How can a small protein grip a largely helical surface where greasy side chains lie among charged ones? Its binder has to cover methionine, leucine and aromatic residues while accommodating the acids and lysines around them. The target here is a bacterial cysteine methyltransferase, and the binder is a 77-residue minibinder. All structures are computed, and each effect comes from comparing predicted interfaces rather than from measurement.

Target: MSFFKEVYRVVKKIPKGKVLSYGQVAAMLGNPRAARQVGWALNGLQKSEKGMTETPWWRVVNKVGYLSIRGDDPTVKFLQRELLEKEGIKVSEEMVVDMDVYGWRQ

Starting binder: MEEKIEEVKKENEELAEKLKKKGIKVRIFILNIEHPLKIKRPVGGWLVYAIDFADMSDEEKLKELEEIKEDLEKLLQ

In silico complex, binder last:
């Protein structure tokens, strides 16, 4: 199974109302240094409508809780906040989620 | 009905490309995630539509897409 497909499998496990960081996803795959590659896999989802709907990519944030979706497209960052807020996750005006409150403890 | 839905999705993306050539940036997100969401608003210089199609009938989906189409056609005028 490709690394990207392994990332999607882990991300699908994140429950509604919880988040993980890119590094936490990488660690769950046995490769804790691969946080950047996790980001690349999730950016690949954003290129297709099917990917945007099947894998809850919006539940992945950086280690301090910032909505750091890579790319210069502010519309995706806005959508991520809207989806998180619909799940009851508070997102600050600085686009930060409180990882102590919303971080998923697997 | 699924063929018509896909046809209007395509038309909307084509309209968005025409608008982009005229300097009007439009982004359309169609989701199927069971999060009731319907958004039309400006974000960072883009006009953003976002709508979740989960729990919608094909008739409701088409109605929503046609509403987007009407908006985009007006912007091209």
């Amino acid at each position: 199974m490709s690394f990207f497909k392994e990332v999607y499998r882990v991300v699908k496990k994140i429950p509604k109302g919880k988040v993980l960081s890119y590094g936490q996803v990488a660690a769950m795959l046995g490769n804790p240094r691969a946080a950047r590659q996790v980001g690349w896999a999730l950016n690949g989802l954003q290129k297709s409508e099917k990917g945007m709907t099947e894998t809850p990519w919006w539940r992945v944030v950086n280690k301090v809780g910032y909505l750091s979706i890579r790319g210069d497209d502010p519309t995706v960052k806005f959508l991520q906040r809207e989806l998180l807020e619909k799940e009851g996750i508070k997102v600050s005006e600085e686009m930060v989620v409180d990882m102590d409150v919303y971080g998923w403890r697997q | 009905m699924e063929e018509k839905i896909e046809e209007v999705k395509k038309e909307n993306e084509e309209l968005a490309e025409k608008l982009k050539k005229k300097g009007i940036k439009v982004r359309i997100f169609i989701l199927n995630i069971e999060h009731p969401l319907k958004i039309k608003r400006p974000v960072g210089g883009w006009l953003v539509y976002a709508i979740d199609f989960a729990d919608m009938s094909d008739e409701e989906k088409l109605k929503e897409l046609e509403e987007i189409k009407e908006d985009l056609e007006k912007l091209l005028q």

Each candidate carries replacements in the template, the best binder so far, and is compared with it.

What does I33V do in the loop after the binder's first strand?

Result: It is predicted to be neutral. Isoleucine rests against target T53, W58 and L83, and the shorter valine reaches only T53 and W58. The L83 contact seems dispensable here, and the template stays.

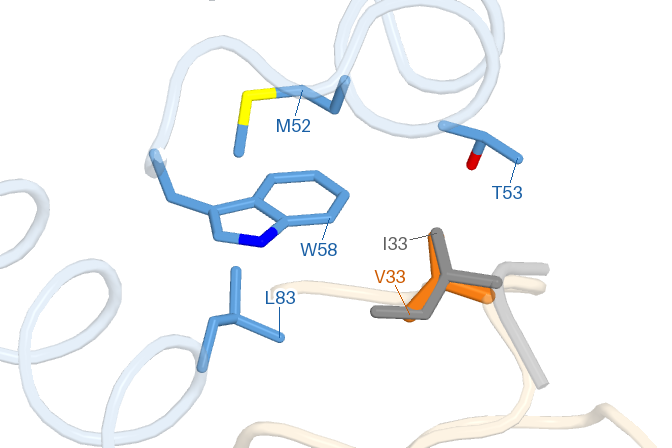
I33V near target T53, W58 and L83, with the old side chain in gray, the new in orange and target residues in blue. The close-ups each come from a single predicted structure, whose polar contacts are dashed; the description keeps to bonds found in a majority of the models.

How does V43A fare in the second strand?

Result: The candidate underperforms in silico. Alanine still meets target F78, but probably covers the ring less well than valine. Elsewhere, binder H35 shifts from target K16 toward L83 and K86, and binder K9 loses its salt bridge to target E49.

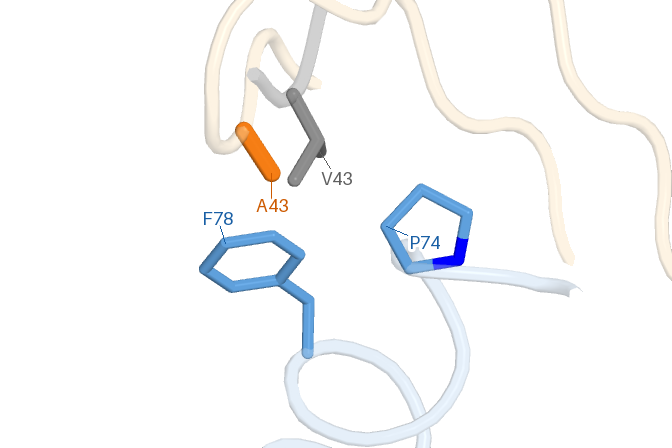
V43A beside target P74 and F78.

What about L37Y/I39V, in the loop and second strand?

Result: The pair is predicted to impair binding severely. In the template, L37 grazes target L79, L83 and K86, while I39 lies against target F78 and E82. The candidate has no reliable placement, so crowding by tyrosine and lost coverage by valine both remain conjectures.

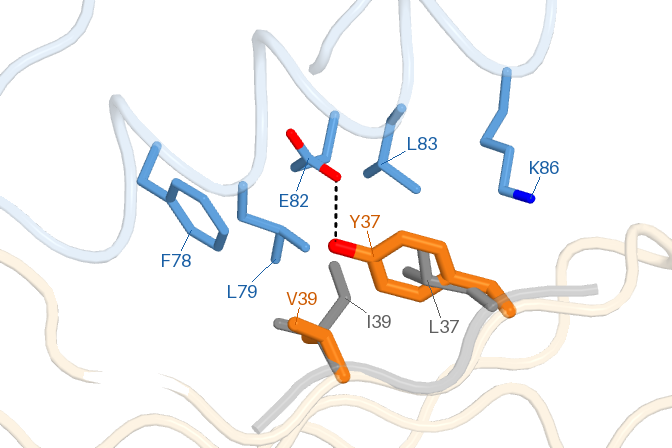
L37Y/I39V with target F78, L79, E82, L83 and K86.

Does I30L matter in the first strand?

Result: It makes little difference to predicted binding and is not kept. Isoleucine brushes target E49 and T53, and leucine only E49. A similarly sized hydrocarbon apparently serves equally well at this marginal contact.

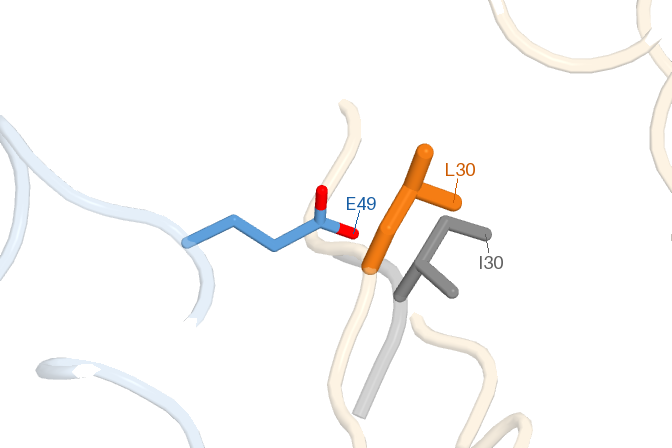
I30L next to target E49.

What follows from K9R/L31F, in the first helix and first strand?

Result: This is a poorer predicted binder. Arginine preserves the salt bridge to target E49, and phenylalanine extends leucine's contact with target L79 to T53, W58 and L83. However, binder F29 loses target T75 and V76, and binder N32 loses target T53. The ring may displace its neighbours, though arginine could share the blame.

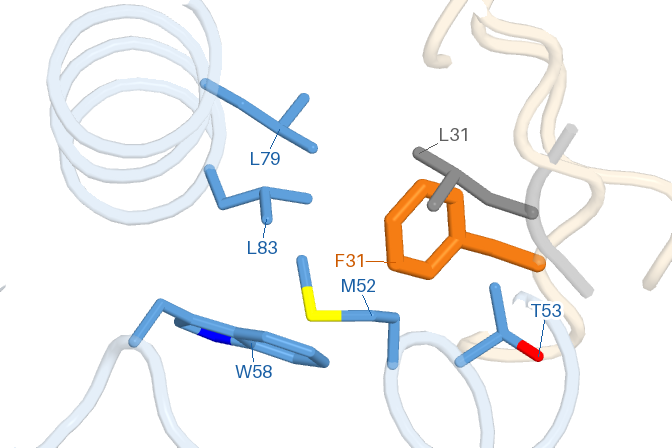
L31F among target M52, T53, W58, L79 and L83.

How does I30V/R41N affect the first two strands?

Result: Binding is predicted to be much weaker, and the model finds no convincing arrangement. Both side chains shrink: I30 had only skimmed the target, while R41 had leaned on target F78. Asparagine may be too short to cover that ring, but its effect cannot be separated from valine's.

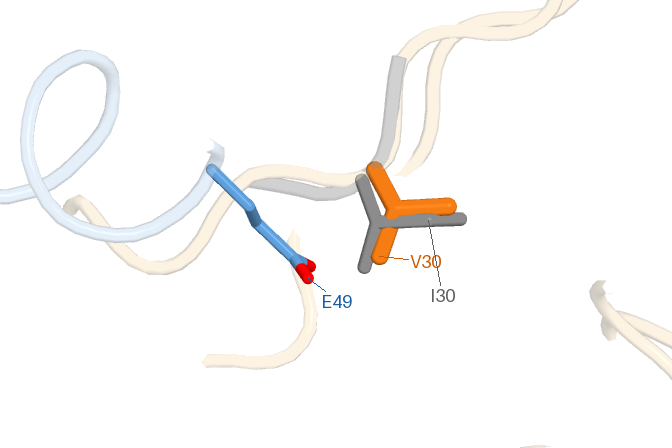
I30V near target E49.

What happens with L37K/A50Q, in the loop and third strand?

Result: The combination is predicted to be strongly deleterious. Both original residues lightly touch target L79, and L37 also approaches target L83 and K86. Long polar side chains may suit this greasy patch poorly, and lysine could repel K86, but there is no trustworthy complex to check.

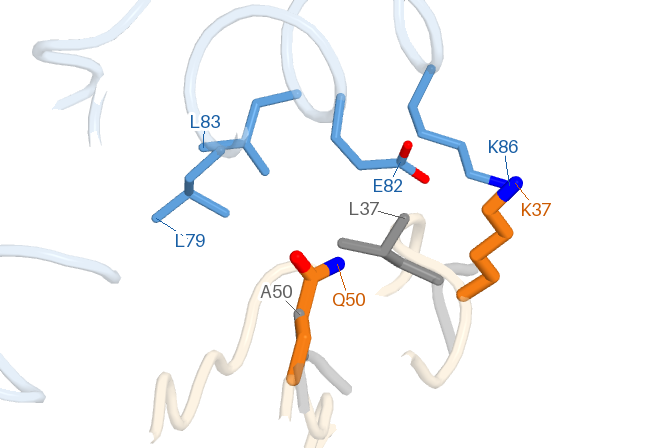
L37K/A50Q with target L79, E82, L83 and K86.

Where does R27V/H35R lead, in the first strand and loop?

Result: It underperforms badly in silico, with no dependable binding geometry. R27 had formed a salt bridge with target D73 and a hydrogen bond to target T75, neither possible for a valine side chain. H35 had touched target K16 and hydrogen-bonded to target E87. Either replacement could be responsible.

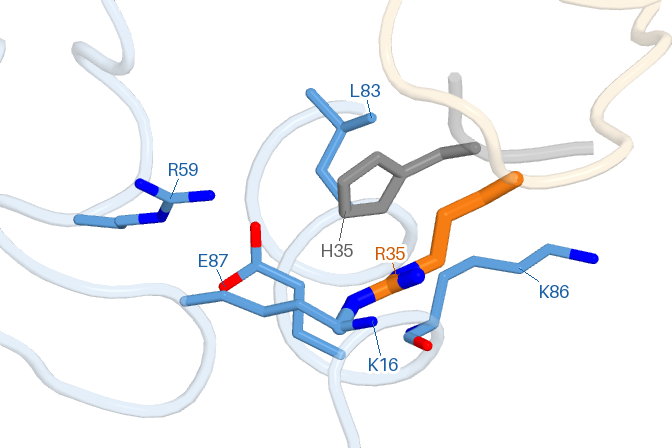
H35R amid target K16, R59, L83, K86 and E87.

What is the effect of F53L, in a later binder loop?

Result: The candidate outperforms the template in silico and takes its place. Neither side chain contacts the target consistently, so the effect is presumably indirect. Binder N32 gains a backbone hydrogen bond with target T53, while binder L31 loses target L79 and binder H35 loses target K16.

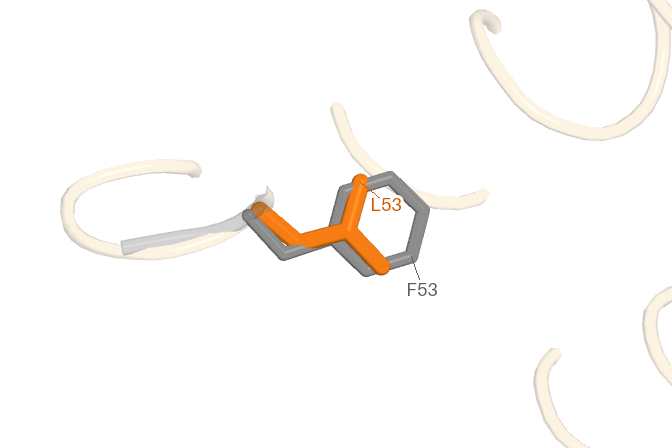
F53L, with no target residue close enough to draw.

How does the loop after the first strand take E34G/P36L?

Result: The pair is predicted to improve binding and is carried forward. Position 34 makes no lasting contact either way, and position 36 trades a backbone hydrogen bond with target K86 for a glancing touch. Binder L31 now reaches target L83, and binder N32 hydrogen-bonds to target E49. Adding glycine and removing proline may let the loop settle differently, though neither is tested alone.

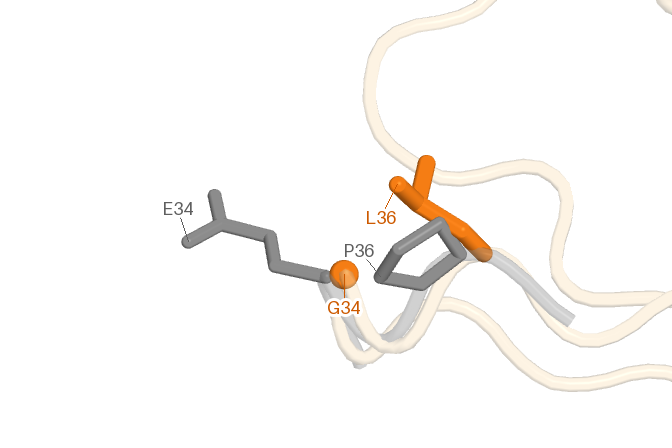
E34G/P36L, with no target residue within drawing range.

What does K9Y do in the first helix?

Result: It is predicted to bind more weakly. Tyrosine lies against target E49 but cannot reproduce lysine's salt bridge, a likely cost beside an acid. Binder L31 also loses target M52 and L83.

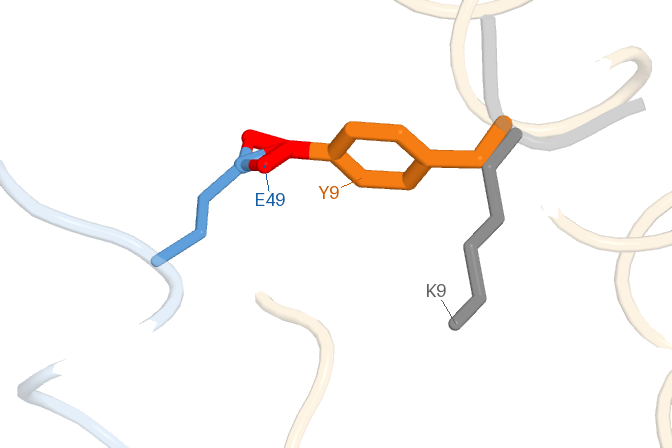
K9Y beside target E49.

How does N32Q/R41E fare, in the loop and second strand?

Result: This better predicted binder becomes the template. Glutamine keeps asparagine's hydrogen bond to target E49 and backbone bond with target T53. Glutamate, like arginine, rests on target F78, suggesting that this contact needs no positive charge. Binder H35 regains target K16, but binder F29 and W46 lose target V76 and P74, respectively. These contacts do not clearly explain the gain or assign it to either replacement.

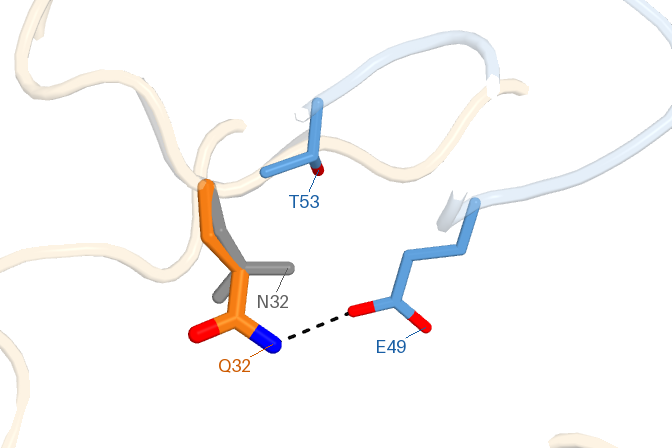
N32Q with target E49 and T53.

What comes of R27L in the first strand?

Result: A large loss of affinity is predicted, and the binder can no longer be placed with confidence. Leucine offers neither arginine's charge for target D73 nor its hydrogen bond to target T75. The loss of these interactions probably also contributes to the R27V/H35R outcome.

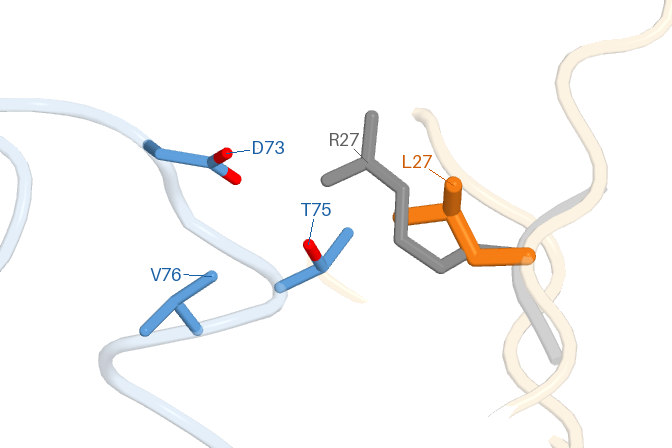
R27L, overlaid on the template's pose, near target D73, T75 and V76.

What about I30K in the same strand?

Result: It is predicted to be highly deleterious. Lysine keeps isoleucine's contact with target E49 and adds a salt bridge, but binder K9 and Q32 both lose their bonds to that glutamate, and the acidic binder E13 ends up near it. The new bridge appears to compete with the existing network.

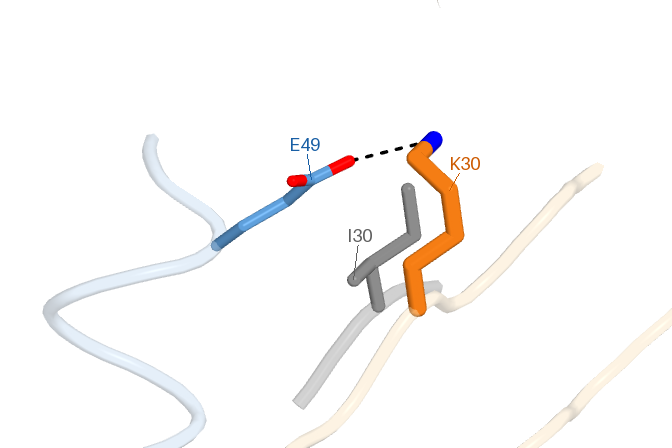
I30K next to target E49.

How does L31N/Q32L play out where the first strand meets the loop?

Result: The candidate is a far poorer predicted binder and has no credible docked structure. Polar asparagine replaces the leucine covering target M52 and L83, while leucine removes the amide that bonds to target E49. Both are plausible mismatches, and their effects cannot be untangled.

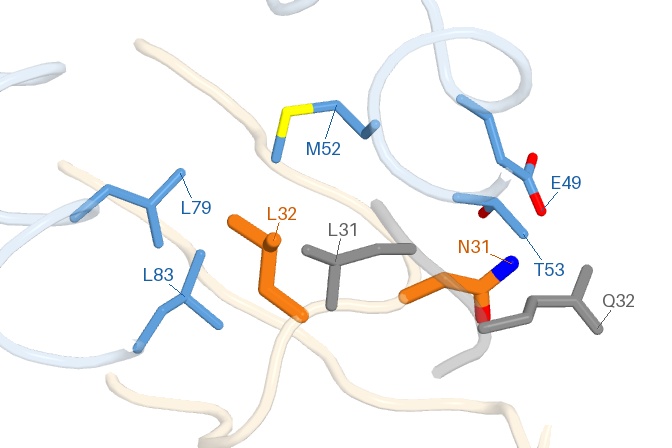
L31N/Q32L, superimposed on the template's pose, with target E49, M52, T53, L79 and L83.

What does L36E/I39M do in the loop and second strand?

Result: The pair is predicted to impair binding. Glutamate, like leucine, only grazes target K86 and forms no salt bridge. Methionine retains target F78 but loses E82, perhaps fitting less snugly than branched isoleucine. Either change may account for the decline.

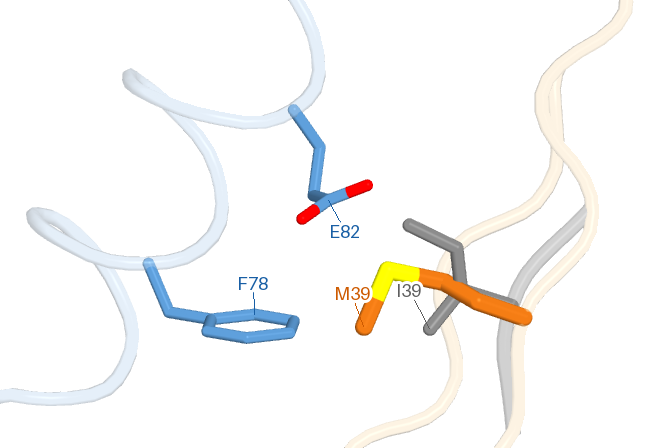
I39M beside target F78 and E82.

The best design carries N32Q/E34G/P36L/R41E/F53L. It is predicted to bind far more tightly than the starting binder, with a confidently modelled interface.

Final binder: MEEKIEEVKKENEELAEKLKKKGIKVRIFILQIGHLLKIKEPVGGWLVYAIDLADMSDEEKLKELEEIKEDLEKLLQ

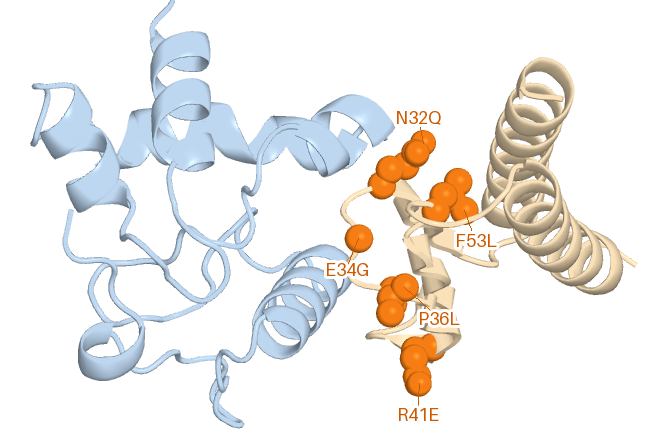
The final complex, with the target in pale blue, the binder in pale orange and side chains that differ from the start as orange spheres.

What does this target want from a binder? The predictions favor arginine at binder position 27 for target D73 and T75, and lysine at 9 with an amide at 32 for target E49. Between these polar anchors and the loop, binder F29 and L31 cover target M52, L79 and L83, while isoleucine or valine at 33 meets target T53 and W58. Binder I39 and V43 lie against target F78, and binder W46 and V48 against target T75. At the edge, the favored design keeps H35 bonded to target E87 and L37 against target K86. It also has leucine at 53 and the G34/L36 pair, which seem to act indirectly.

The predictions argue against hydrophobic replacements at 27, tyrosine at 9, lysine at 30 and trimming V43 to alanine. An added contact can be a poor bargain when it displaces others.